Target, a four helix bundle protein (possibly one domain of it): MYNKNNNFTALIVWQKAHNFVLGVYKITSKFPKEEIYILTSQFRKAAISIPANIAEGYKKSGKKDKIQFYDIAQGSLEECRYYIILSNDLEYGKFEELYQKLEEVSKLLSKYSSTIKNSEF

Starting binder, an antibody Fv, with each chain numbered straight through from its first residue: VH: EVQLVESGGGLVQPGGSLRLSCAASGFTSSIFGFHWVRQAPGKGLEWVASIISIRGKTYYADSVKGRFTISADTSKNTAYLQMNSLRAEDTAVYYCARGGDDYSRLLAMEYWGQGTLVTVSS VL: DIQMTQSPSSLSASVGDRVTITCRASQSKLSVFAWYQQKPGKAPKLLIYSTRRLNSGVPSRFSGSRSGTDFTLTISSLQPEDFATYYCQQISFPYGITWTFGQGTKVEIK

In silico complex, binder last:
């Protein structure tokens, strides 16, 4: 399914972030309708931002520029962590599977960003 | 524009009761999180209780469970802290705090009042 | 029970210095952090929410980050108005939401 030709879609961290986004869309589709323009929208926007900024950072040529986008992605990941806490406490669904997907992305993104920070450009 | 005003502090004997109020104004959302946070003289911040309006869920620090009750009146945009069985270690400035109008800051303590002093002493 | 350690308890620094304050959570719970600034006689002020998000009106010299169970507030170039006490706050799950403050870090300007 994913393209191997030196594209961000070949990155494991991007693939896992994309799958997390699909999980967010699936669970938020079951949220109360009054949330469509509030919590649902905000959660989905934060989720999309993760793989989007990974992709943008991948195409940057400089270490500093790459890290800036990966930092934005990490911020959006933390915001999604927050929305899982809130949504679970509001009893809007069962978030165990989604939280495991988030934690995997968090681990991979931290490792990927650290590797870039420690590399020689 | 946004204001939180605490009231109801004062001197009370051990075992006594007080009710604190927090009147909020300048907020546009019916969704809110109210929090009470206390600070003993010369000490750090300690979370006391929270109420999240959507389901009326309440949360308490272990140190106050069974003695304190948080509530809210949405028609008055006001939160309350009923404090019973007060002890000397409850002496502190009590701050009211509220989350933001949107979900991104609902659980954070974005807005704070000026605090009201509660002194528990014989 | 969750233990959280904020360090250092105090520091002195000069205007222009990079300052770092750390909170370490004892457990790898699902949690996010907030950071607050408090000046003497004043209520706390929210600086950072959701671990890394800058609150409205907070200068860009402030930033938050996470590495595992270590959560950090950084002031990239300390200004005279930044002398204050700083508190981290963990907002954690499961078993209901809990809000836990760190012990505080007093930042003094040399």
């Amino acid at each position: 399914m994913y393209n191997k030709n030196n594209n961000f879609t070949a990155l494991i961290v991007w693939q896992k972030a994309h799958n997390f986004v699909l999980g967010v869309y699936k669970i938020t589709s079951k949220f109360p309708k009054e949330e469509i323009y509030i919590l649902t929208s905000q959660f989905r926007k934060a989720a999309i931002s993760i793989p989007a900024n990974i992709a943008e950072g991948y195409k940057k040529s400089g270490k500093k520029d790459k890290i800036q986008f990966y930092d934005i992605a990490q911020g959006s990941l933390e915001e999604c962590r927050y929305y899982i806490i809130l949504s679970n406490d509001l009893e809007y669904g069962k978030f165990e599977e989604l939280y495991q997907k988030l934690e995997e992305v968090s681990k991979l993104l931290s490792k990927y960003s650290s590797t870039i920070k420690n590399s020689e450009f | 524009e946004v204001q939180l005003v605490e009231s109801g502090g004062g001197l009370v004997q051990p075992g006594g009761s007080l009710r604190l109020s927090c009147a909020a104004s300048g907020f546009t959302s019916s969704i809110f999180g109210f929090h009470w946070v206390r600070q003993a003289p010369g000490k750090g911040l300690e979370w006391v209780a929270s109420i999240i309006s959507i389901r009326g869920k309440t949360y308490y620090a272990d140190s106050v469970k069974g003695r304190f009750t948080i509530s809210a009146d949405t028609s008055k945009n006001t939160a309350y802290l009923q404090m019973n069985s007060l002890r000397a270690e409850d002496t502190a400035v009590y701050y009211c705090a509220r989350g933001g109008d949107d979900y991104s800051r609902l659980l954070a303590m974005e807005y704070w009042g000026q605090g009201t002093l509660v002194t528990v002493s014989s | 029970d969750i233990q959280m350690t904020q360090s250092p308890s105090s520091l002195s620094a000069s205007v222009g210095d990079r300052v770092t304050i750390t909170c370490r959570a004892s457990q790898s719970k699902l949690s996010v952090f907030a950071w607050y600034q408090q000046k003497p006689g004043k209520a706390p002020k929210l600086l950072i929410y959701s671990t890394r998000r800058l609150n409205s009106g907070v200068p860009s010299r402030f930033s938050g980050s996470r590495s595992g169970t270590d959560f950090t507030l950084t002031i990239s170039s300390l200004q005279p108005e930044d002398f204050a006490t700083y508190y981290c706050q963990q907002i954690s799950f499961p078993y209901g939401i809990t809000w836990t403050f760190g012990q505080g870090t007093k930042v003094e300007i040399k």

Nothing here has been measured in a laboratory: structures and outcomes alike are computed, and each effect is called from how a structure prediction model rates the interface.

## Trial 1: VL V32Y/R53S

What happens when two VL loops change together? In CDR-L1, V32 packs against the target's R81 and Y82. In CDR-L2, R53 rests on the target's G75, hydrogen-bonds to S76 and forms a salt bridge with E79. The candidate puts a larger aromatic residue at 32 and a short, uncharged one at 53.

Result: Computed binding goes down by a large margin, and the running best stays as the starting design. The model finds no trustworthy placement for the candidate, so its new contacts can't be read. S53 cannot carry the charge that R53 offers E79, which may contribute, but the pair does not show which swap matters more.

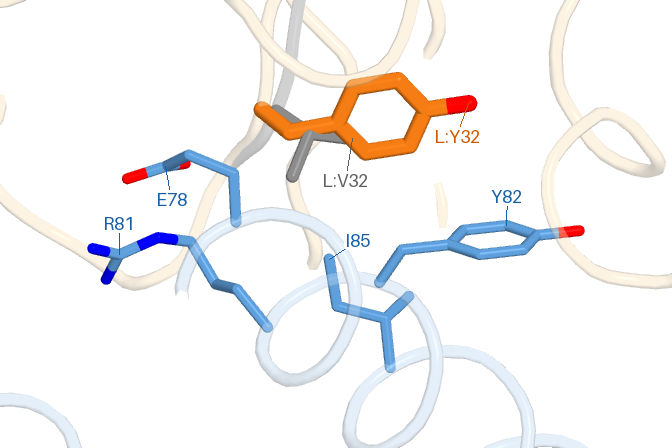
Close-up of VL V32Y with the target's E78, R81, Y82 and I85; the old side chain is gray, the new one orange and the target's residues blue. In every panel, a dashed line is a polar contact in that particular model; a bond that most other predictions lack is treated as absent in the text.

## Trial 2: VH K57H/S104K

Can one positive charge be traded away while another is added? In CDR-H2, K57 packs on the target's D89, hydrogen-bonds to its backbone, and forms salt bridges with D89 and E91. In CDR-H3, S104 only grazes the target's Q42, Y82 and Y83. The candidate places H at 57 and K at 104.

Result: Predicted affinity is higher, and this candidate becomes the running best. H57 hydrogen-bonds to D89, including its backbone, and to E91, on which it also packs. K104 stays at the edge of Y82 and Y83. Elsewhere, VH Y59 no longer packs on D89, nor VH L106 on L86. H57 probably suits this acidic patch because it is still polar, but the contacts do not explain why the pair improves on the start.

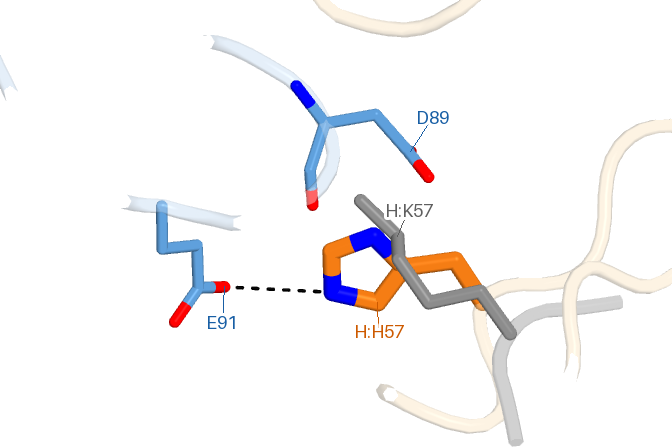
Close-up of VH K57H with the target's D89 and E91.

## Trial 3: VL S31Q

Does a longer polar side chain help at the rim of CDR-L1? S31 has only marginal contact with the target's E78, R81 and I85. The candidate makes this single swap, to Q.

Result: The swap is predicted to be advantageous, and the running best now carries Q31 along with H57 and K104. Q31 has the same three neighbors, still only lightly touched. The listed contacts therefore don't account for the gain; at most, a longer polar chain seems compatible with this mixed surface.

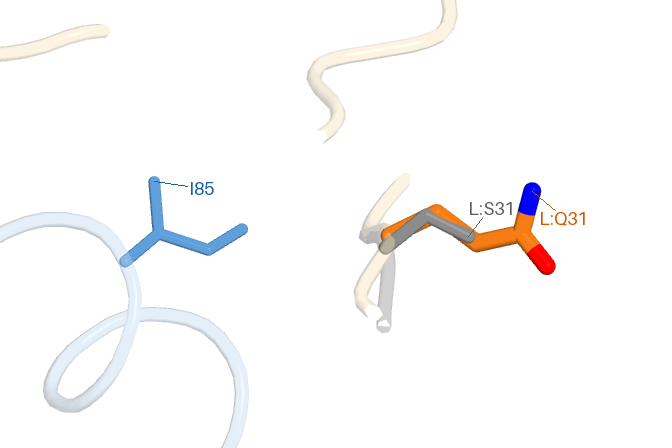
Close-up of VL S31Q with the target's I85.

## Trial 4: VL L30V

How much side chain does the neighboring CDR-L1 position need? L30 packs on the target's R81, I84, I85 and Y99, and its backbone hydrogen-bonds to Y99. V is also nonpolar, but smaller.

Result: This swap is predicted to be severely damaging, so the running best is unchanged. No reliable arrangement emerges from which to read V30's contacts. Because this is a single swap, the loss belongs to position 30; the likely reason is that V fills less of the space beside I84, I85 and Y99.

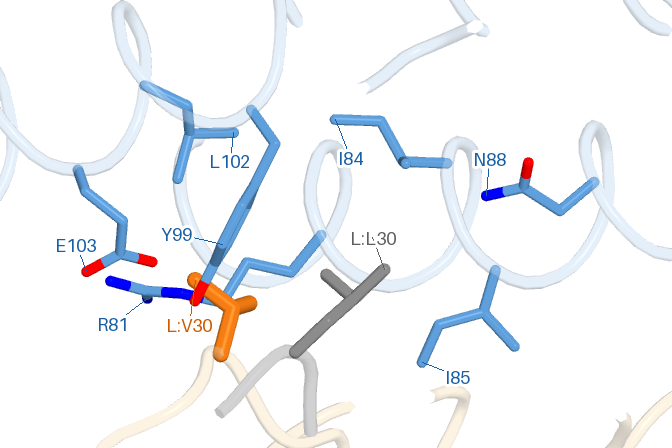
Close-up of VL L30V, laid onto the earlier design's pose, with the target's R81, I84, I85, N88, Y99, L102 and E103.

## Trial 5: VH Y103F/VL S50P

What if a tyrosine loses only its hydroxyl while a VL loop gains a proline? In CDR-H3, Y103 hydrogen-bonds to the target's E35, packs on E35, I38, L39 and L86, and makes a backbone hydrogen bond to Y82. In CDR-L2, S50 lightly touches E78 and Y82.

Result: Computed binding goes down sharply, and the running best holds. The candidate has no dependable pose, hence no readable contacts. F103 keeps the ring but lacks the polar group that can serve E35, a plausible part of the problem. S50P changes at the same time, so the blame cannot be assigned.

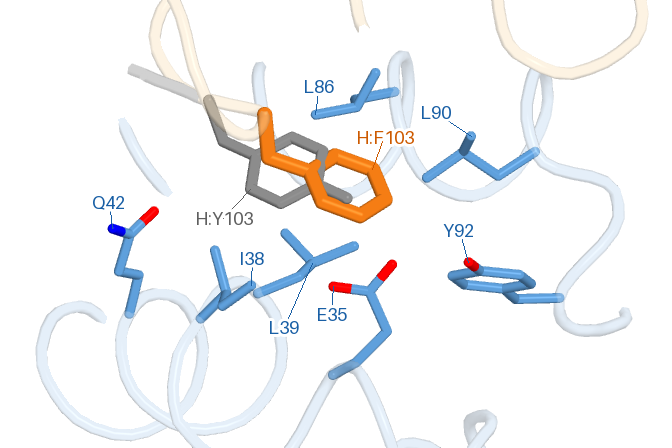
Close-up of VH Y103F, laid onto the earlier design's pose, with the target's E35, I38, L39, Q42, L86, L90 and Y92.

## Trial 6: VH I54W/VL R53T

Can a large ring in CDR-H2 make up for a lost charge in CDR-L2? VH I54 packs on the target's L90. VL R53 packs on G75 and E79 and forms a salt bridge with E79. The candidate has W at 54 and T at 53.

Result: Predicted affinity is much lower, and the running best does not move. W54 still packs on L90, while T53 has no steady contact with the target. Losing the positive charge opposite E79 is a reasonable suspect, but W54 arrives in the same candidate, so its share of the harm is unknown.

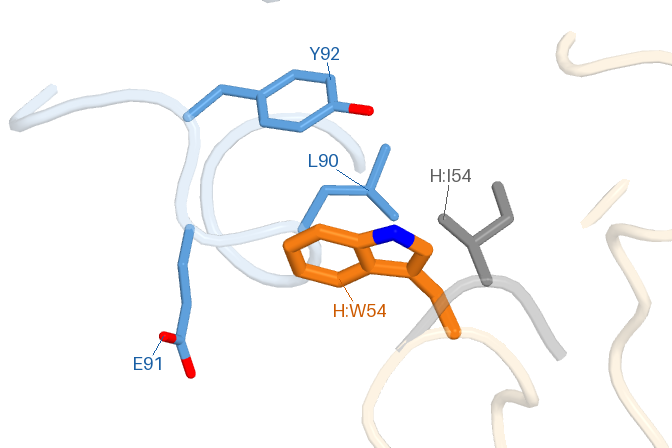
Close-up of VH I54W with the target's L90, E91 and Y92.

## Trial 7: VH Y103V/L106G

What if CDR-H3 is trimmed at two points? Y103 has the E35 hydrogen bond, the packing on E35, I38, L39 and L86, and the backbone link to Y82 described earlier. L106 contributes a backbone hydrogen bond to the target's Y82. The candidate introduces V and G.

Result: The pair is predicted to be heavily damaging, and the running best remains in place. The modelled complex is too uncertain to show new contacts. V103 has neither an aromatic ring nor a polar group for E35, which may hurt; the effect of G106 cannot be separated from it.

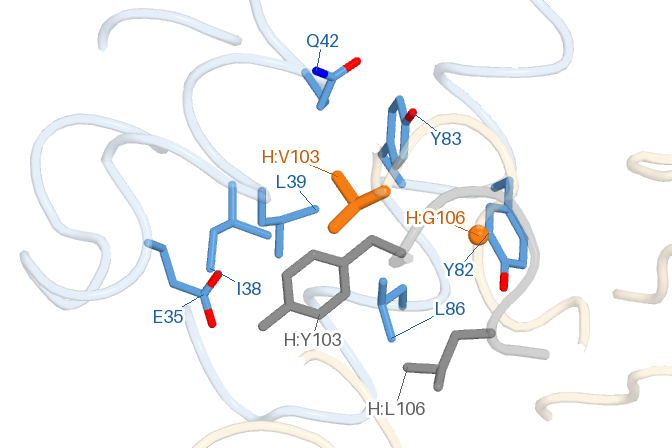
Close-up of VH Y103V/L106G with the target's E35, I38, L39, Q42, Y82, Y83 and L86.

## Trial 8: VH L106I/VL I97P

Does a near-equal exchange in CDR-H3 sit well with a proline in CDR-L3? VH L106 makes its backbone hydrogen bond to the target's Y82. VL I97 packs on the target's I85 and D89. The candidate carries I106 and P97.

Result: Computed binding goes down a long way; the running best is kept. Neither new residue can be placed with confidence. L and I are alike in size and polarity, so side-chain chemistry at 106 gives no obvious reason, and the paired P97 leaves the cause open.

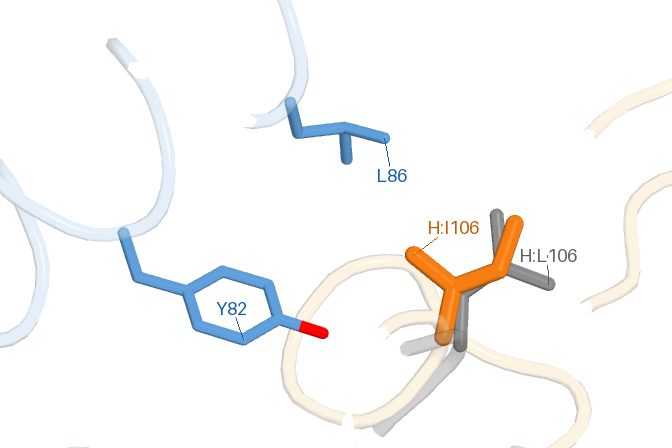
Close-up of VH L106I with the target's Y82 and L86.

## Trial 9: VL I97N

Would a polar side chain do better at the CDR-L3 position facing both I85 and D89? In the running best, I97 packs on both of these target residues. The candidate changes it to N and nothing else.

Result: Predicted affinity is lower, though without the collapse seen in some other candidates, and the running best stands. N97 hydrogen-bonds to D89 but no longer packs on I85. Nearby, VH K104 gains a salt bridge with E79, and VH L107 and VL V32 now pack on I85. In exchange, VH H57 loses its hydrogen bonds to D89 and VL R53 its packing on G75. A polar N is probably a poorer partner for the greasy I85.

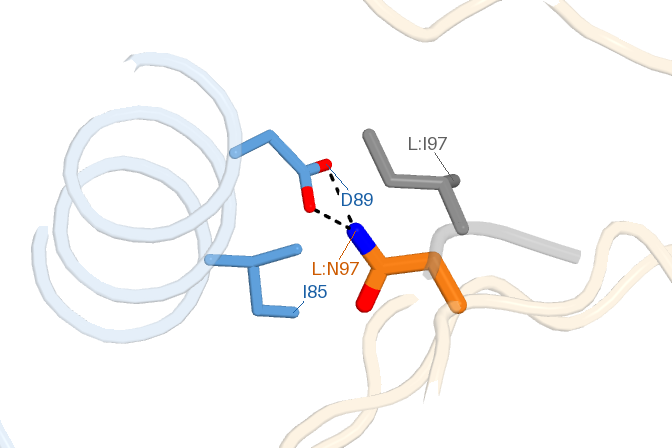
Close-up of VL I97N with the target's I85 and D89.

## Trial 10: VH Y103F/VL T51N

How does the Y103F swap fare with a different partner? Y103 still bonds to the target's E35 and packs among E35, I38, L39 and L86. In CDR-L2, T51 hydrogen-bonds to E78 and packs on it. N51 would be another polar residue.

Result: The combination is predicted to be strongly damaging, leaving the running best untouched. No settled pose is available for either new side chain. The missing hydroxyl at 103 is again a possible reason, but T51N could also contribute.

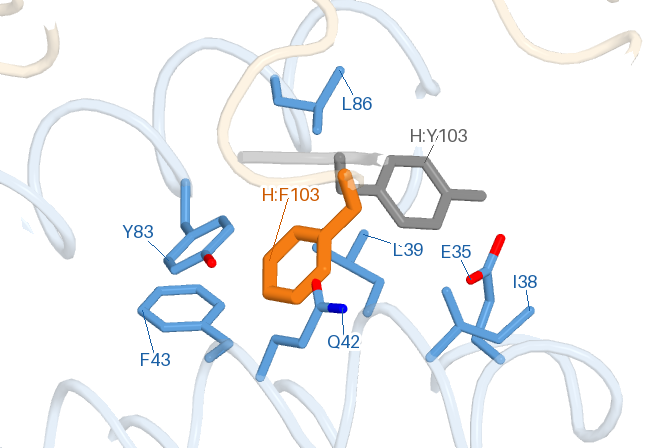
Close-up of VH Y103F, laid onto the earlier design's pose, with the target's E35, I38, L39, Q42, F43, Y83 and L86.

## Trial 11: VH I52Y/VL T51N

And T51N with a new partner in CDR-H2? VH I52 only brushes the target's D89, while VL T51 bonds to and packs on E78. This candidate combines Y52 with N51.

Result: Computed binding goes down steeply, and the running best survives. The model is unsure where the binder sits, so contacts for Y52 and N51 are unavailable. N can still hydrogen-bond, so polarity alone does not explain the loss, and the larger Y52 may be involved.

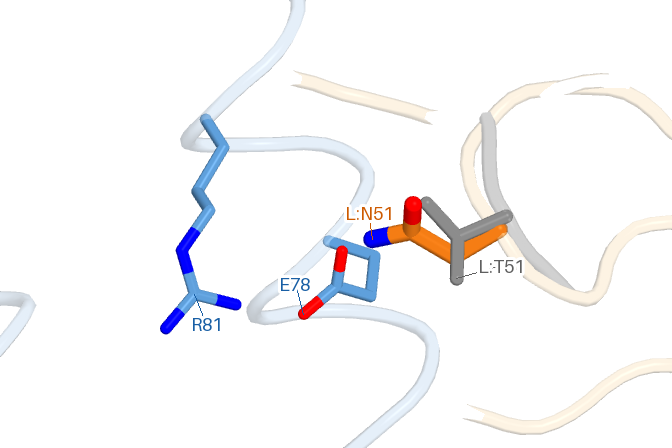
Close-up of VL T51N, laid onto the earlier design's pose, with the target's E78 and R81.

## Trial 12: VH Y103S/K104S

Can two small polar residues replace neighbors in CDR-H3? Y103 provides the E35 hydrogen bond and broad packing. K104 lies at the margin of the target's Q42, E79, Y82 and Y83.

Result: Predicted affinity is far lower, and the running best is retained. There is no credible pose to inspect. S103 is polar but much smaller than Y, so it probably fills little of the space by I38, L39 and L86. K104S is part of the same change, so the effect is shared between them.

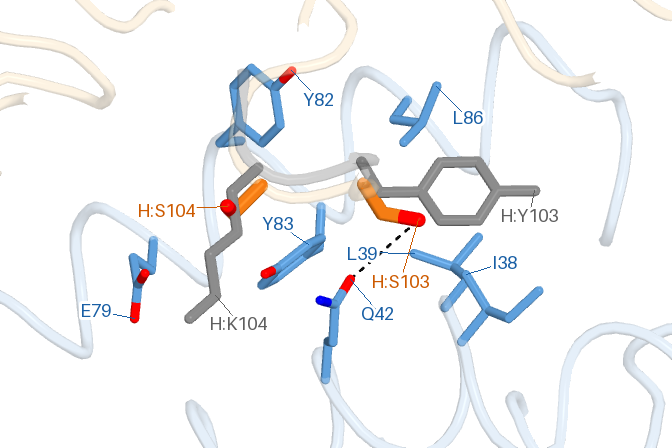
Close-up of VH Y103S/K104S with the target's I38, L39, Q42, E79, Y82, Y83 and L86.

## Trial 13: VH R55I

Is the charge at this CDR-H2 position useful? R55 packs on the target's L90, hydrogen-bonds to its backbone, and forms a salt bridge with E91. I is nonpolar and uncharged.

Result: The single swap is predicted to be damaging, to a plain rather than drastic degree, and the running best stays. I55 packs on D89 and makes none of the old contacts with L90 or E91. The loss of a positive partner for E91 is the likely reason.

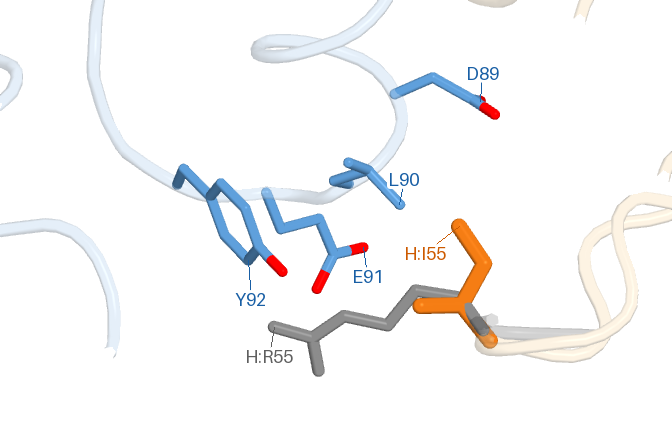
Close-up of VH R55I with the target's D89, L90, E91 and Y92.

## Trial 14: VH K104F

Could an aromatic ring use the tyrosines beside CDR-H3 better than K104 does? K104 lightly touches the target's Q42, E79, Y82 and Y83. The candidate replaces it with F alone.

Result: Computed binding goes down dramatically, so K104 remains in the running best. F104 has no reliably modelled contacts. A bulky, uncharged ring may be ill suited to surroundings that include the polar Q42 and acidic E79.

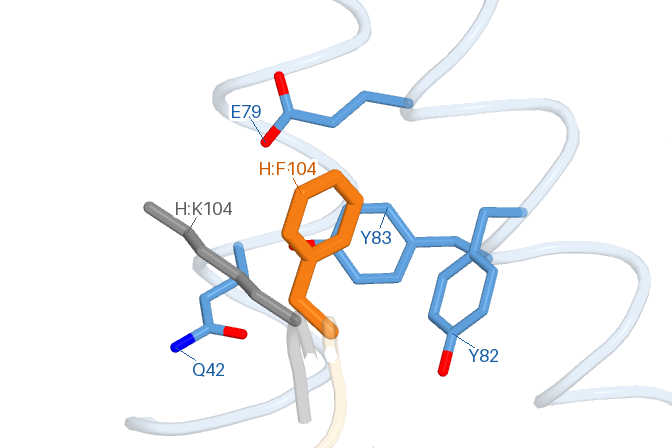
Close-up of VH K104F with the target's Q42, E79, Y82 and Y83.

## Trial 15: VH R55V/VL F93H

What if R55 gives way to V while CDR-L3 gains a polar ring? VH R55 has its contacts with the target's L90 and its salt bridge with E91. VL F93 packs on I85 and N88.

Result: The pair is predicted to be tolerated, with computed binding essentially level; it is not carried forward. V55 packs on L90 but loses the salt bridge, and VH I54 stops packing there. H93 keeps F93's packing and adds a hydrogen bond to N88. That polar gain may offset the lost charge, though the pair cannot prove it.

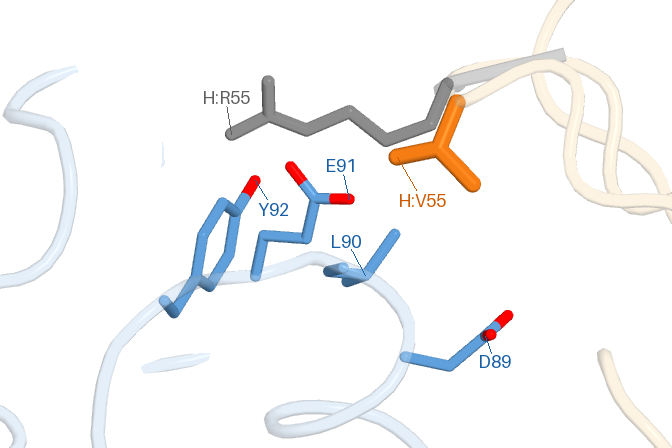
Close-up of VH R55V with the target's D89, L90, E91 and Y92.

## Trial 16: VL L30G

What remains if the CDR-L1 position at 30 has no side chain beyond hydrogen? L30 packs on the target's R81, I84, I85 and Y99, with a backbone hydrogen bond to Y99.

Result: This swap is predicted to be extremely damaging, and the running best keeps L30. A confident interface is absent, so G30 shows no usable contacts. G leaves nothing to pack against I84 and I85, the likeliest cause.

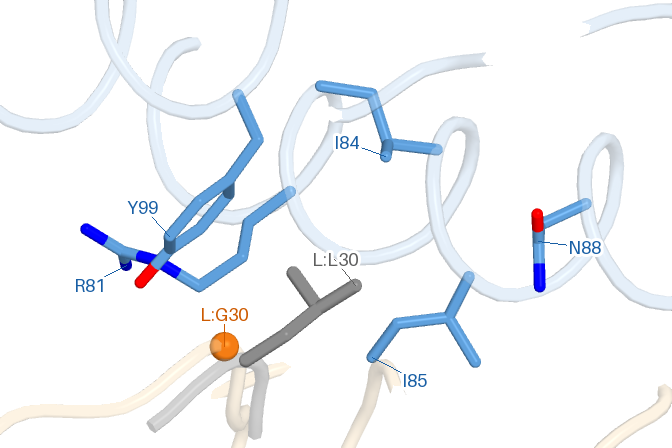
Close-up of VL L30G with the target's R81, I84, I85, N88 and Y99.

## Trial 17: VH A108F/VL L30W

Does more aromatic bulk help at both ends of the interface? In CDR-H3, A108 has no steady contact with the target. In CDR-L1, L30 packs on R81, I84, I85 and Y99. The candidate brings in F108 and W30.

Result: Predicted affinity is higher, and this candidate becomes the running best. F108 packs on the target's Y82. W30 packs on I84, I85, N88, F95, E96 and Y99, a wider set than L30 reached, though R81 drops out. Larger aromatic surfaces probably suit these neighbors, but the two swaps share the credit.

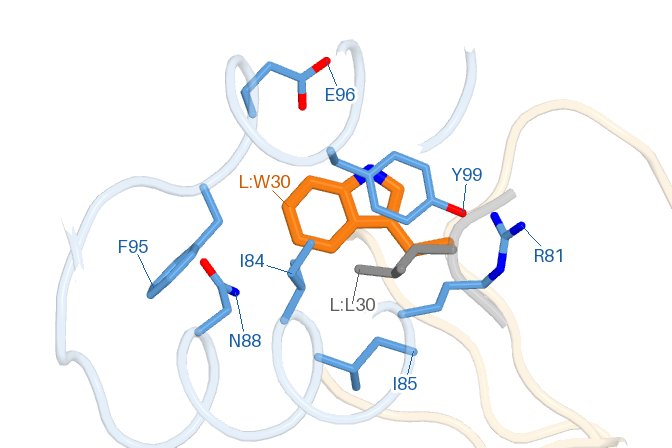
Close-up of VL L30W with the target's R81, I84, I85, N88, F95, E96 and Y99.

The overall best is this last candidate, predicted to be far better than the start, with a confident modelled interface. It combines VH K57H, S104K and A108F with VL L30W and S31Q: VH: EVQLVESGGGLVQPGGSLRLSCAASGFTSSIFGFHWVRQAPGKGLEWVASIISIRGHTYYADSVKGRFTISADTSKNTAYLQMNSLRAEDTAVYYCARGGDDYKRLLFMEYWGQGTLVTVSS VL: DIQMTQSPSSLSASVGDRVTITCRASQSKWQVFAWYQQKPGKAPKLLIYSTRRLNSGVPSRFSGSRSGTDFTLTISSLQPEDFATYYCQQISFPYGITWTFGQGTKVEIK

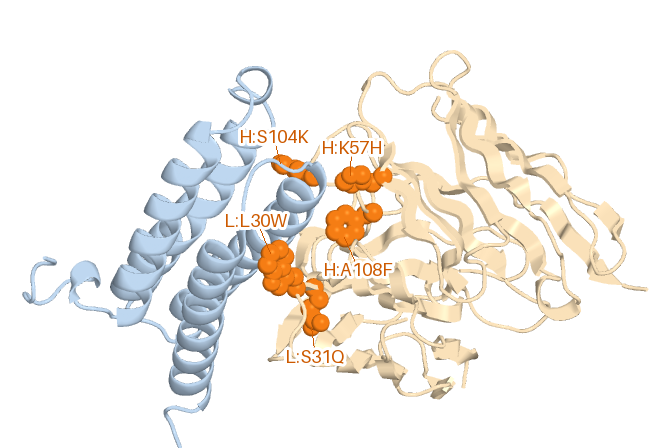
The whole final complex, with the target pale blue, the binder pale orange, and the side chains that differ from the start shown as orange spheres.

## What this target wants from a binder

The predictions favor a large nonpolar side chain at VL 30, against the target's I84, I85 and Y99. V and G each fail there alone; W does well, though only tested alongside VH F108, which packs on Y82.

They also favor keeping Y at VH 103, where it combines packing on I38, L39 and L86 with a hydrogen bond to E35. F, V and S all appear in failing candidates, but always with a second swap, so this lesson is strong rather than proven.

Near D89 and E91, polar or positive side chains suit CDR-H2. H57 works in a successful pair. R55 is helpful but not indispensable: I alone is worse, while V with VL H93 is about level. At VH 104, K is favored and F is best avoided; S is acceptable in the starting design.

In VL, nonpolar I97 suits I85 better than N does, even though N gains a bond to D89. R53 is worth keeping opposite E79, and T51 beside E78, but their replacements were tested only in pairs. Q31 is favored for reasons the contacts do not reveal.

Above all, the predictions advise against shrinking VL 30, putting a bulky greasy ring at VH 104, or giving up a charge partner without something to replace it.